Interviewer: The target is histidinol-phosphatase from Erysipelotrichales.

Target sequence: MYEPEFYEANTDEDVLRYANLIRKACEKGLPDIIAHPDLFMFSKPQWTPACEEAARIICQSACDAGIPIEINLNGLKYGKRQIGEEWRYTYPYRAFWKVAEQYPVDVVYGLDAHTPEKYADKKCFEIVDHEIVYGLNLHKRTKLMFEKKL

Starting binder sequence: VDFDDDLYLLVRRDPDFGGKYLDAYLVLTDPDGKPFAVAFRMRPERFPGIVIDKKGNASFADPDDDDDDDLAVLRARLPLAAR

Structure prediction before any mutation:
């Protein structure tokens, strides 16, 4: 069994391949939540028309499947880094979420549940709210993230 | 779960969302080598043959089942999605 590797390629073709594999997973009925859908920006030097198309594919697939997409806070743990001409987190990436607000897709926050008591949880929410998704009309379902009961 | 010959589903229990979901990857293999994967969350009740141990690792309840494209339980998640 090989280990999966994170998405290292930064070409438009690989971005579309990423989105189409998510679409395939949704068509097979597999996901209940699409994790860090903007992961294709991890090492992508710039947002391109292919990135726009990939975001639309992912958001439409989530809508068709009736499932939420995730703003994943774990991307913040590596801090900002130079990617192309930007000093930024690998994810979340704002341009993806500007596409997402155009869809009736629900959005949830994802974080490591083993560290719900850490100050970093609140700080990470504040970073995302102020730097990534400020001013966007996302259909947030943050209730799931803060509930303690099963 | 029914998979194409070049696709695999890998599953691990993830403590995100209060432990209600599995952390899952749909993996595309290229015959010449390098895997390419996307991550998502799944509810465990959709795969009743999957057993989750105390450490959060998923496996099939009957490991002697046939050669379908069932997952090996892996701790190796994509670093970007991993804890």
């Amino acid at each position: 069994m090989y280990e999966p590797e994170f998405y290292e390629a930064n070409t438009d073709e690989d971005v579309l391949r990423y989105a189409n594999l998510i679409r395939k997973a949704c068509e097979k009925g597999l996901p209940d939540i699409i994790a860090h859908p903007d992961l294709f920006m991890f090492s992508k030097p710039q947002w391109t028309p292919a990135c726009e198309e990939a975001a639309r594919i992912i958001c439409q697939s989530a809508c068709d499947a009736g499932i939420p997409i995730e703003i994943n806070l774990n991307g913040l743990k590596y801090g900002k880094r130079q990617i192309g001409e930007e000093w930024r987190y690998t994810y979340p990436y704002r341009a993806f979420w500007k596409v997402a607000e155009q869809y009736p897709v629900d959005v949830v926050y994802g974080l490591d549940a083993h560290t719900p008591e850490k100050y970093a949880d609140k700080k990470c929410f504040e970073i995302v709210d102020h730097e990534i998704v400020y001013g966007l009309n996302l259909h947030k379902r943050t209730k799931l993230m803060f509930e303690k009961k099963l | 779960v029914d998979f194409d010959d070049d696709l695999y589903l890998l599953v691990r229990r993830d403590p995100d969302f209060g432990g209600k979901y599995l952390d899952a990857y749909l993996v595309l293999t290229d015959p010449d080598g390098k895997p390419f994967a996307v991550a998502f969350r799944m509810r465990p009740e959709r795969f009743p043959g999957i057993v989750i141990d105390k450490k959060g690792n998923a496996s099939f309840a009957d490991p002697d089942d046939d050669d379908d494209d069932d997952l090996a339980v892996l701790r190796a998640r994509l670093p970007l999605a991993a804890r």

Designer: All the structures and outcomes here are computed predictions about the binding interface, not measurements.

Interviewer: What does D4Y/Y21D/L80M/R83E do?

Designer: It is less likely to bind, by the model, and finds no reliable placement. In the parent, the binder's loop residue Tyr21 rests against target Asp32 and Ile33, while the other changed positions make little contact. Replacing that ring with a negative charge beside Asp32 may be the trouble, though no change is isolated.

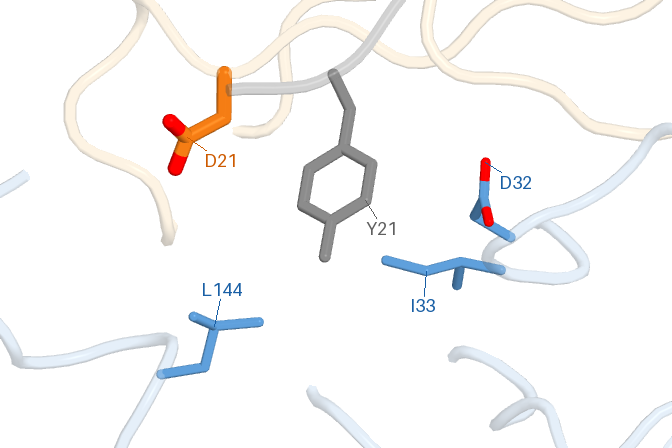
Y21D laid onto the parent's pose near target Asp32, Ile33 and Leu144, with the old side chain gray, the new one orange and target residues blue. Only one of the repeated predictions is pictured each time, with dashes for its possible hydrogen bonds; the description keeps to bonds found in a majority of the models.

Interviewer: What about F36E?

Designer: The model finds it about as likely to bind, so the parent stays. On the binder's third strand, Phe36 lies against target Arg17 and Tyr18, whereas Glu36 meets target Phe6. Contacts elsewhere come and go, perhaps balancing out.

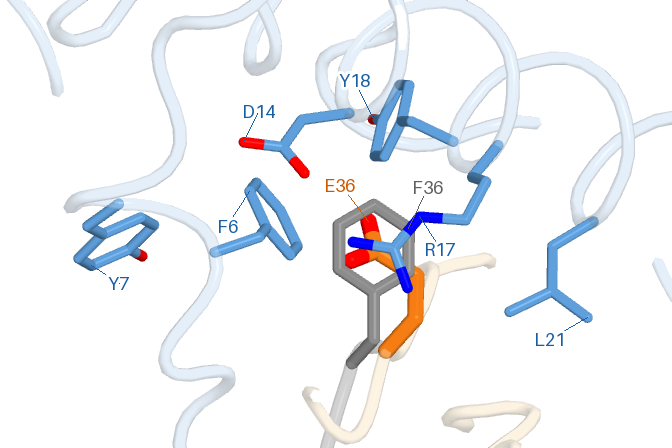
F36E with target Phe6, Arg17, Tyr18 and their neighbors.

Interviewer: And F3L?

Designer: Predicted binding is essentially unchanged, and we keep the parent. The binder's loop residue Phe3 has no consistent partner, while Leu3 reaches target Lys28. The pose moves, however, and binder Asp16 and Phe17 give up some contacts.

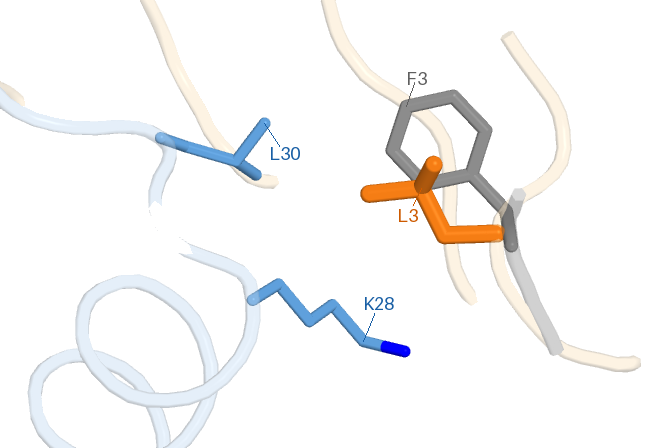
F3L beside target Lys28 and Leu30.

Interviewer: How does F17R/L28Q/T29I/F40R fare?

Designer: This design is less likely to bind, and the model cannot place it with confidence. Binder Phe40, on the third strand, normally sits against target Ala25, Leu30 and Pro31, and loop residue Phe17 against target Ile33, Val108 and Leu144. Both patches are hydrophobic and plausibly unsuited to arginine, but the blame cannot be divided.

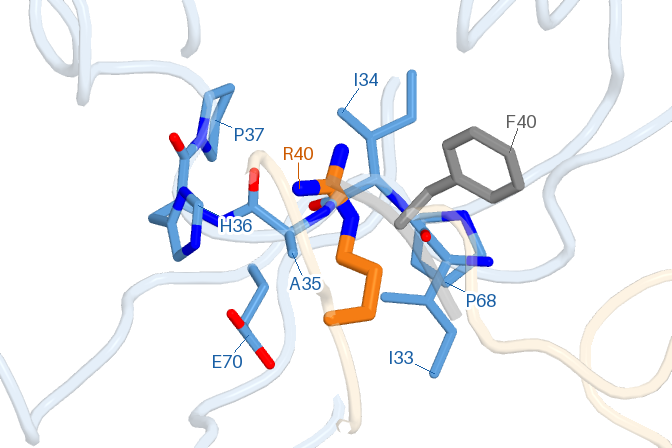
F40R laid onto the parent's pose, near target Ile33, Ile34, Ala35 and His36.

Interviewer: What happens with L10D/Y21R/A72L/L74A?

Designer: The predicted chance of binding falls, with no dependable pose. In the parent, binder Leu10 touches target Met1, and Tyr21 covers target Asp32 and Ile33. Designs with either charge at position 21 now fare poorly, which hints that the ring matters, although both carry other changes.

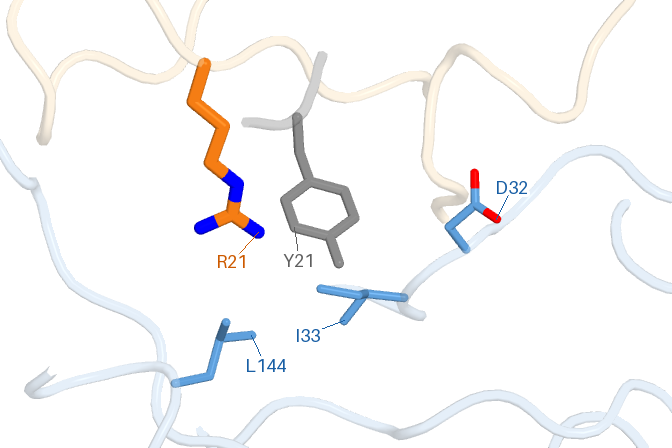
Y21R laid onto the parent's pose near target Asp32, Ile33 and Leu144.

Interviewer: What about A81L?

Designer: It is neither more nor less likely to bind, by the model. Binder Ala81 sits in a loop with no lasting target contact, and Leu81 only grazes target Glu3 in a shifted pose. The extra bulk seems to find little to cover, and the parent stays.

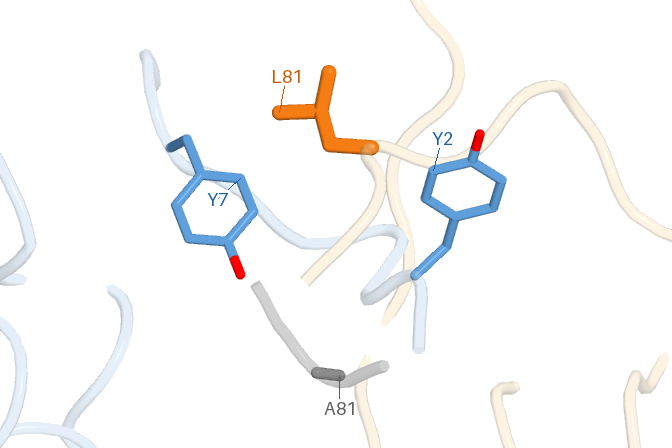
A81L near target Tyr2 and Tyr7, with the old binder laid onto the new pose.

Interviewer: And L10M/A39I/F47E/A76V?

Designer: The model makes this less likely to bind and leaves its position uncertain. In the parent, Ala39 on the third strand pairs its backbone with target Ala35, and loop residue Phe47 leans on target Leu30. Branched isoleucine might crowd that pairing, or glutamate might suit the leucine poorly; this design cannot distinguish those explanations.

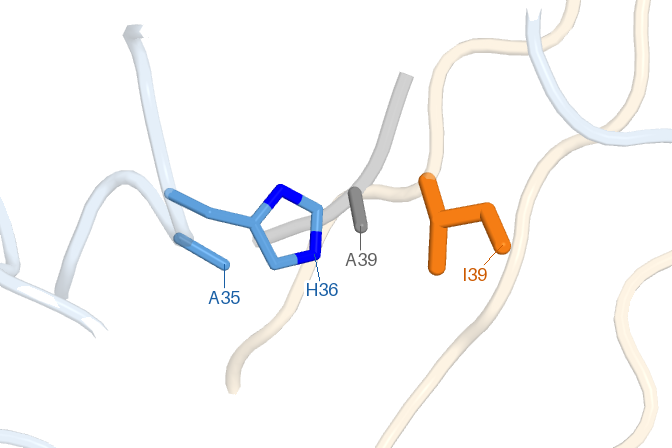
A39I laid onto the parent's pose beside target Ala35 and His36.

Interviewer: What comes of L7I/L26K/A39Q/F40R?

Designer: Binding becomes less likely in the prediction, and no convincing complex forms. Binder Leu26, on the second strand, normally meets target Leu21 and Ala25, and Phe40 shares that Ala25. Two positive charges on this greasy surface are probably costly, though the other changes may contribute.

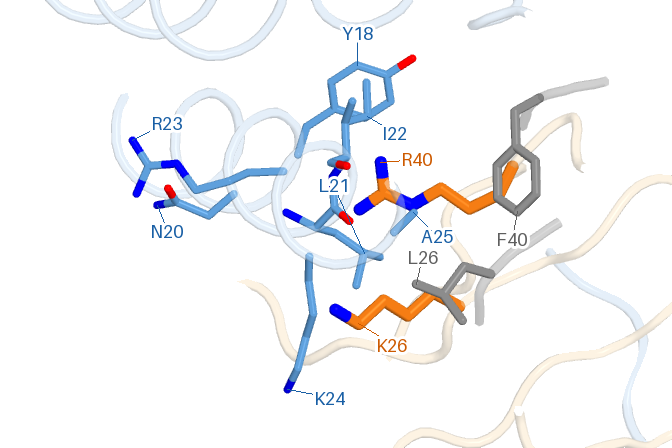
F40R/L26K laid onto the parent's pose, near target Leu21, Ile22, Lys24 and Ala25.

Interviewer: What does A39S do?

Designer: It is more likely to bind, by the model, and becomes the parent. Where binder Ala39 has a backbone hydrogen bond with target Ala35, Ser39 hydrogen-bonds to target His36. A small polar side chain plausibly suits this tight spot. The pose also shifts, and the backbone of binder Pro79 bonds to target Lys28, so the benefit may not be purely local.

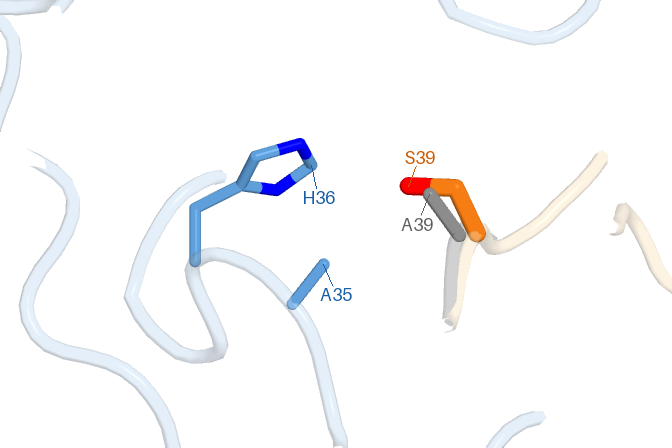
A39S beside target Ala35 and His36.

Interviewer: How about Y25H/L28E/F36M/R41E?

Designer: The model rates it more likely to bind, so all these changes carry forward. On the second strand, binder Leu28 touches target Leu21; Glu28 keeps that contact and adds salt bridges to target Arg17 and Lys24, a natural charge match. Flexible Met36 retains the phenylalanine's partners and extends to target Phe6, Asp14 and Leu21. Binder position 25 moves from target Pro4 to Met1 and Glu3.

Glu41 preserves the backbone pairing with target Asp32 and Ile33 but loses the arginine's salt bridge to target Glu70, and binder Ser39 lets go of His36. No single change can be credited here.

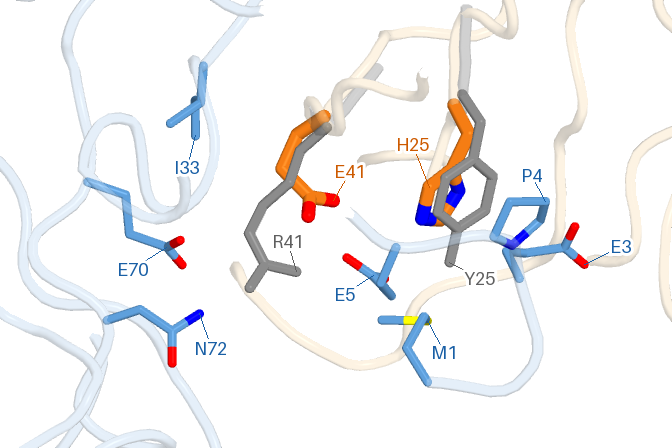
R41E/Y25H with target Met1, Glu3, Pro4, Ile33 and Glu70.

Interviewer: What is the effect of F17P?

Designer: Binding is again more likely by the model, making this the new parent. Binder Phe17 lies against target Ile33 and Val108, while Pro17 has no regular partner. Elsewhere, binder Leu9 gains target Leu30 as Phe47 loses it, and Glu41 ends up near the like-charged target Glu70. These contacts don't explain the gain; proline may stiffen the loop in a useful shape.

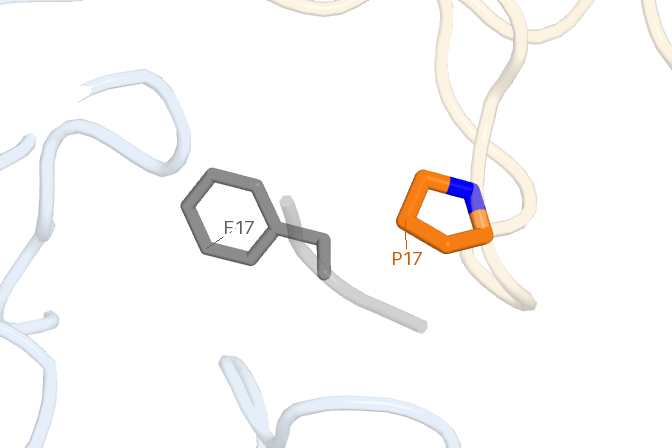
F17P with the old binder laid onto the new pose and no target residue close enough to draw.

Interviewer: And H25F?

Designer: That is less likely to bind, according to the model, so histidine stays. In this parent, binder His25 both rests on and hydrogen-bonds to target Tyr2. Phe25 has no polar ring atoms for such a bond and holds no consistent contact. Binder Leu9 and Met42 also lose target Leu30, suggesting that the histidine helps seat the wider interface.

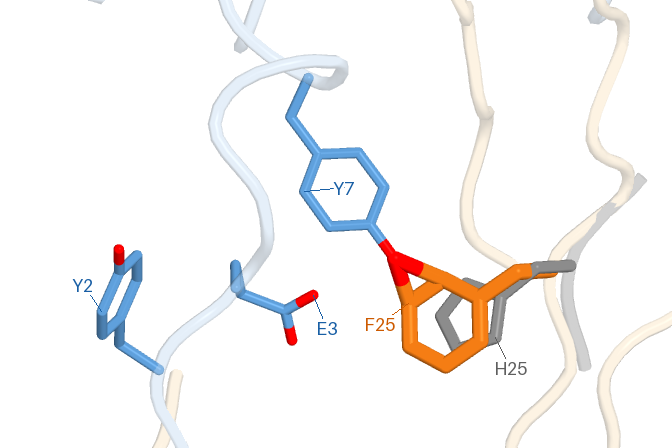
H25F near target Tyr2, Glu3 and Tyr7.

Interviewer: What about Y21F/D23E/L26F/V73T?

Designer: The model finds it far less likely to bind, and the parent is kept. Binder Phe21 adds target Lys143 and Glu147 to the tyrosine's partners, and Phe26 spreads beyond target Leu21 and Ala25 to Lys24, Lys28 and Leu30. Positions 23 and 73 hardly engage either way. Meanwhile binder His25 loses its bond to target Tyr2, and Met42 loses target Leu30, so the new contacts may come at the expense of better ones.

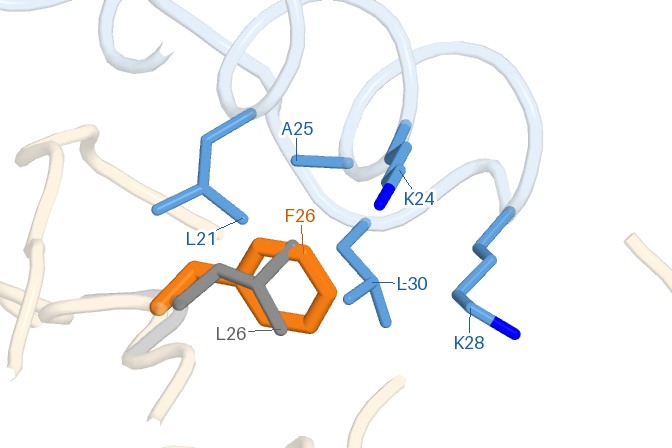
L26F, one of this design's changes, among target Leu21, Lys24, Ala25, Lys28 and Leu30.

Interviewer: And L26F alone?

Designer: It too is far less likely to bind in the model, so this change suffices for a large drop, and leucine stays. The ring reaches the same wider patch, while binder His25 and Met42 lose the same contacts and Phe40 loses target Ile34. I infer that it is too bulky against the target helix and wedges its neighbors away.

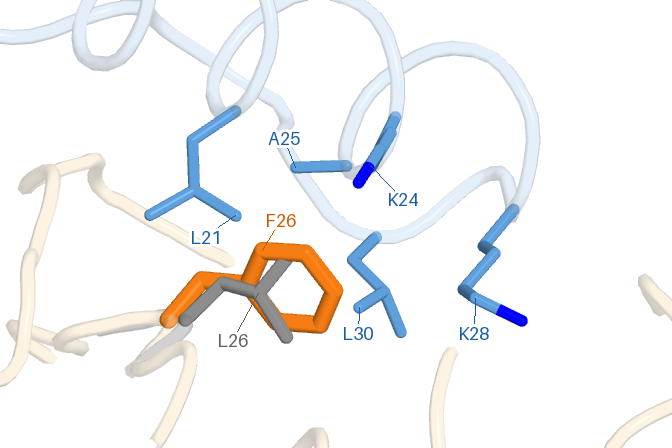
L26F by itself among target Leu21, Lys24, Ala25, Lys28 and Leu30.

Interviewer: What does E41R do?

Designer: Restoring arginine makes the design less likely to bind, by the model, so Glu41 remains. Arg41 keeps the backbone pairing and turns a like-charge encounter with target Glu70 into a salt bridge, which looks attractive locally. But the pose shifts: binder Glu28 loses its salt bridge to target Arg17, though Asp30 gains one, and His25 loses its bond to target Tyr2. The rearrangement apparently costs more than the new charge pairs earn.

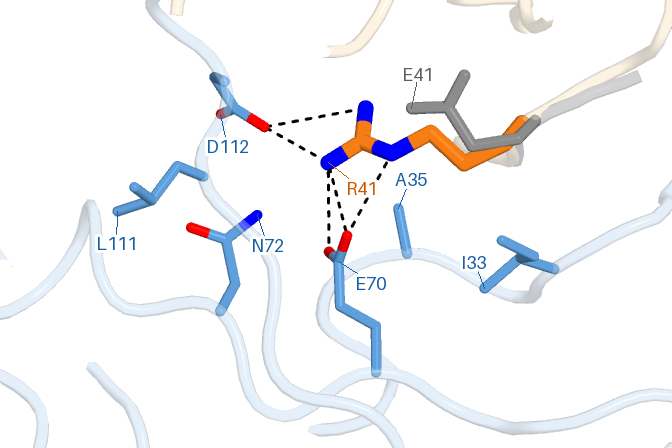
E41R with target Ile33, Ala35, Glu70 and their neighbors.

Interviewer: How does A37P fare?

Designer: The prediction is that it is less likely to bind, so alanine stays. On the third strand, binder Ala37 touches target Phe6, while Pro37 meets target Tyr2 and bonds to it through the backbone. Binder His25 loses its own bond to Tyr2, and Glu28 its backbone bond to target Arg17. Proline lacks an amide hydrogen and may distort the strand, outweighing some new contacts elsewhere.

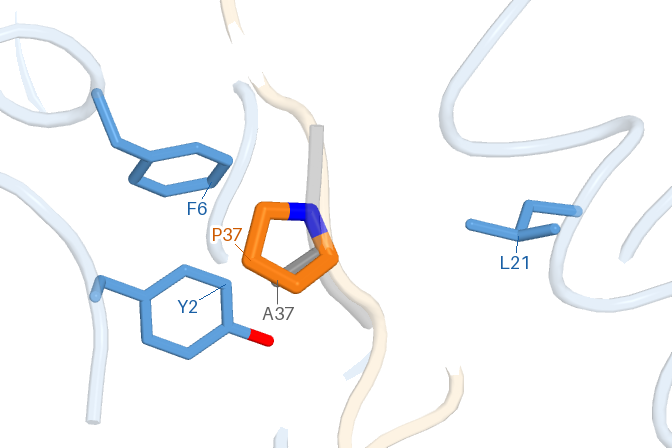
A37P near target Tyr2, Phe6 and Leu21.

Interviewer: Which design is best overall?

Designer: The one carrying F17P/Y25H/L28E/F36M/A39S/R41E. By the model it is far more likely to bind than the starting design, and its interface is confidently predicted.

Final binder sequence: VDFDDDLYLLVRRDPDPGGKYLDAHLVETDPDGKPMAVSFEMRPERFPGIVIDKKGNASFADPDDDDDDDLAVLRARLPLAAR

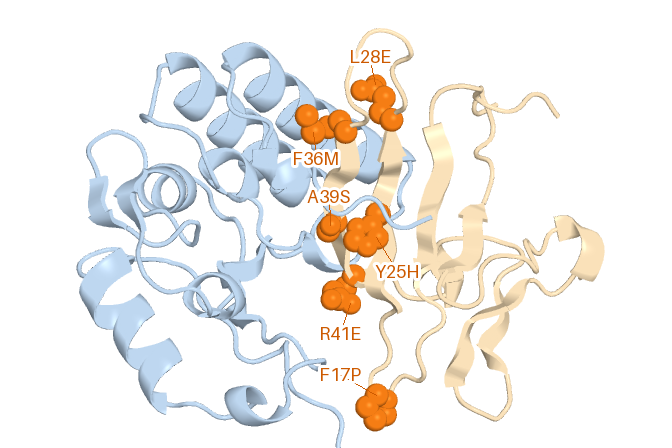
The whole final complex, with the target pale blue, the binder pale orange and side chains that differ from the start as orange spheres.

Interviewer: So what does this target want from a binder?

Designer: The predictions favor a strand that pairs its backbone with target Asp32, Ile33 and Ala35, through binder Glu41 and a small Ser39. Alongside it, hydrophobic Leu26, Met36, Val38 and Phe40 cover the surface from target Tyr18 to Pro31, with binder Leu9 and Met42 on target Leu30.

Around that core, they favor polar partners: binder His25 for target Tyr2, an acid at 28 for target Arg17 and Lys24, and binder Arg43 and Arg46 for target Asp32. Binder Tyr21 lies over target Asp32 and Ile33, and proline beats phenylalanine at loop position 17.

They disfavor phenylalanine at binder positions 25 and 26, proline at 37 and arginine at 41. Charges at 21, 26 and 40 also look risky, though they appear only alongside other changes. Above all, an added contact or salt bridge seems worthwhile only when the surrounding interface stays seated.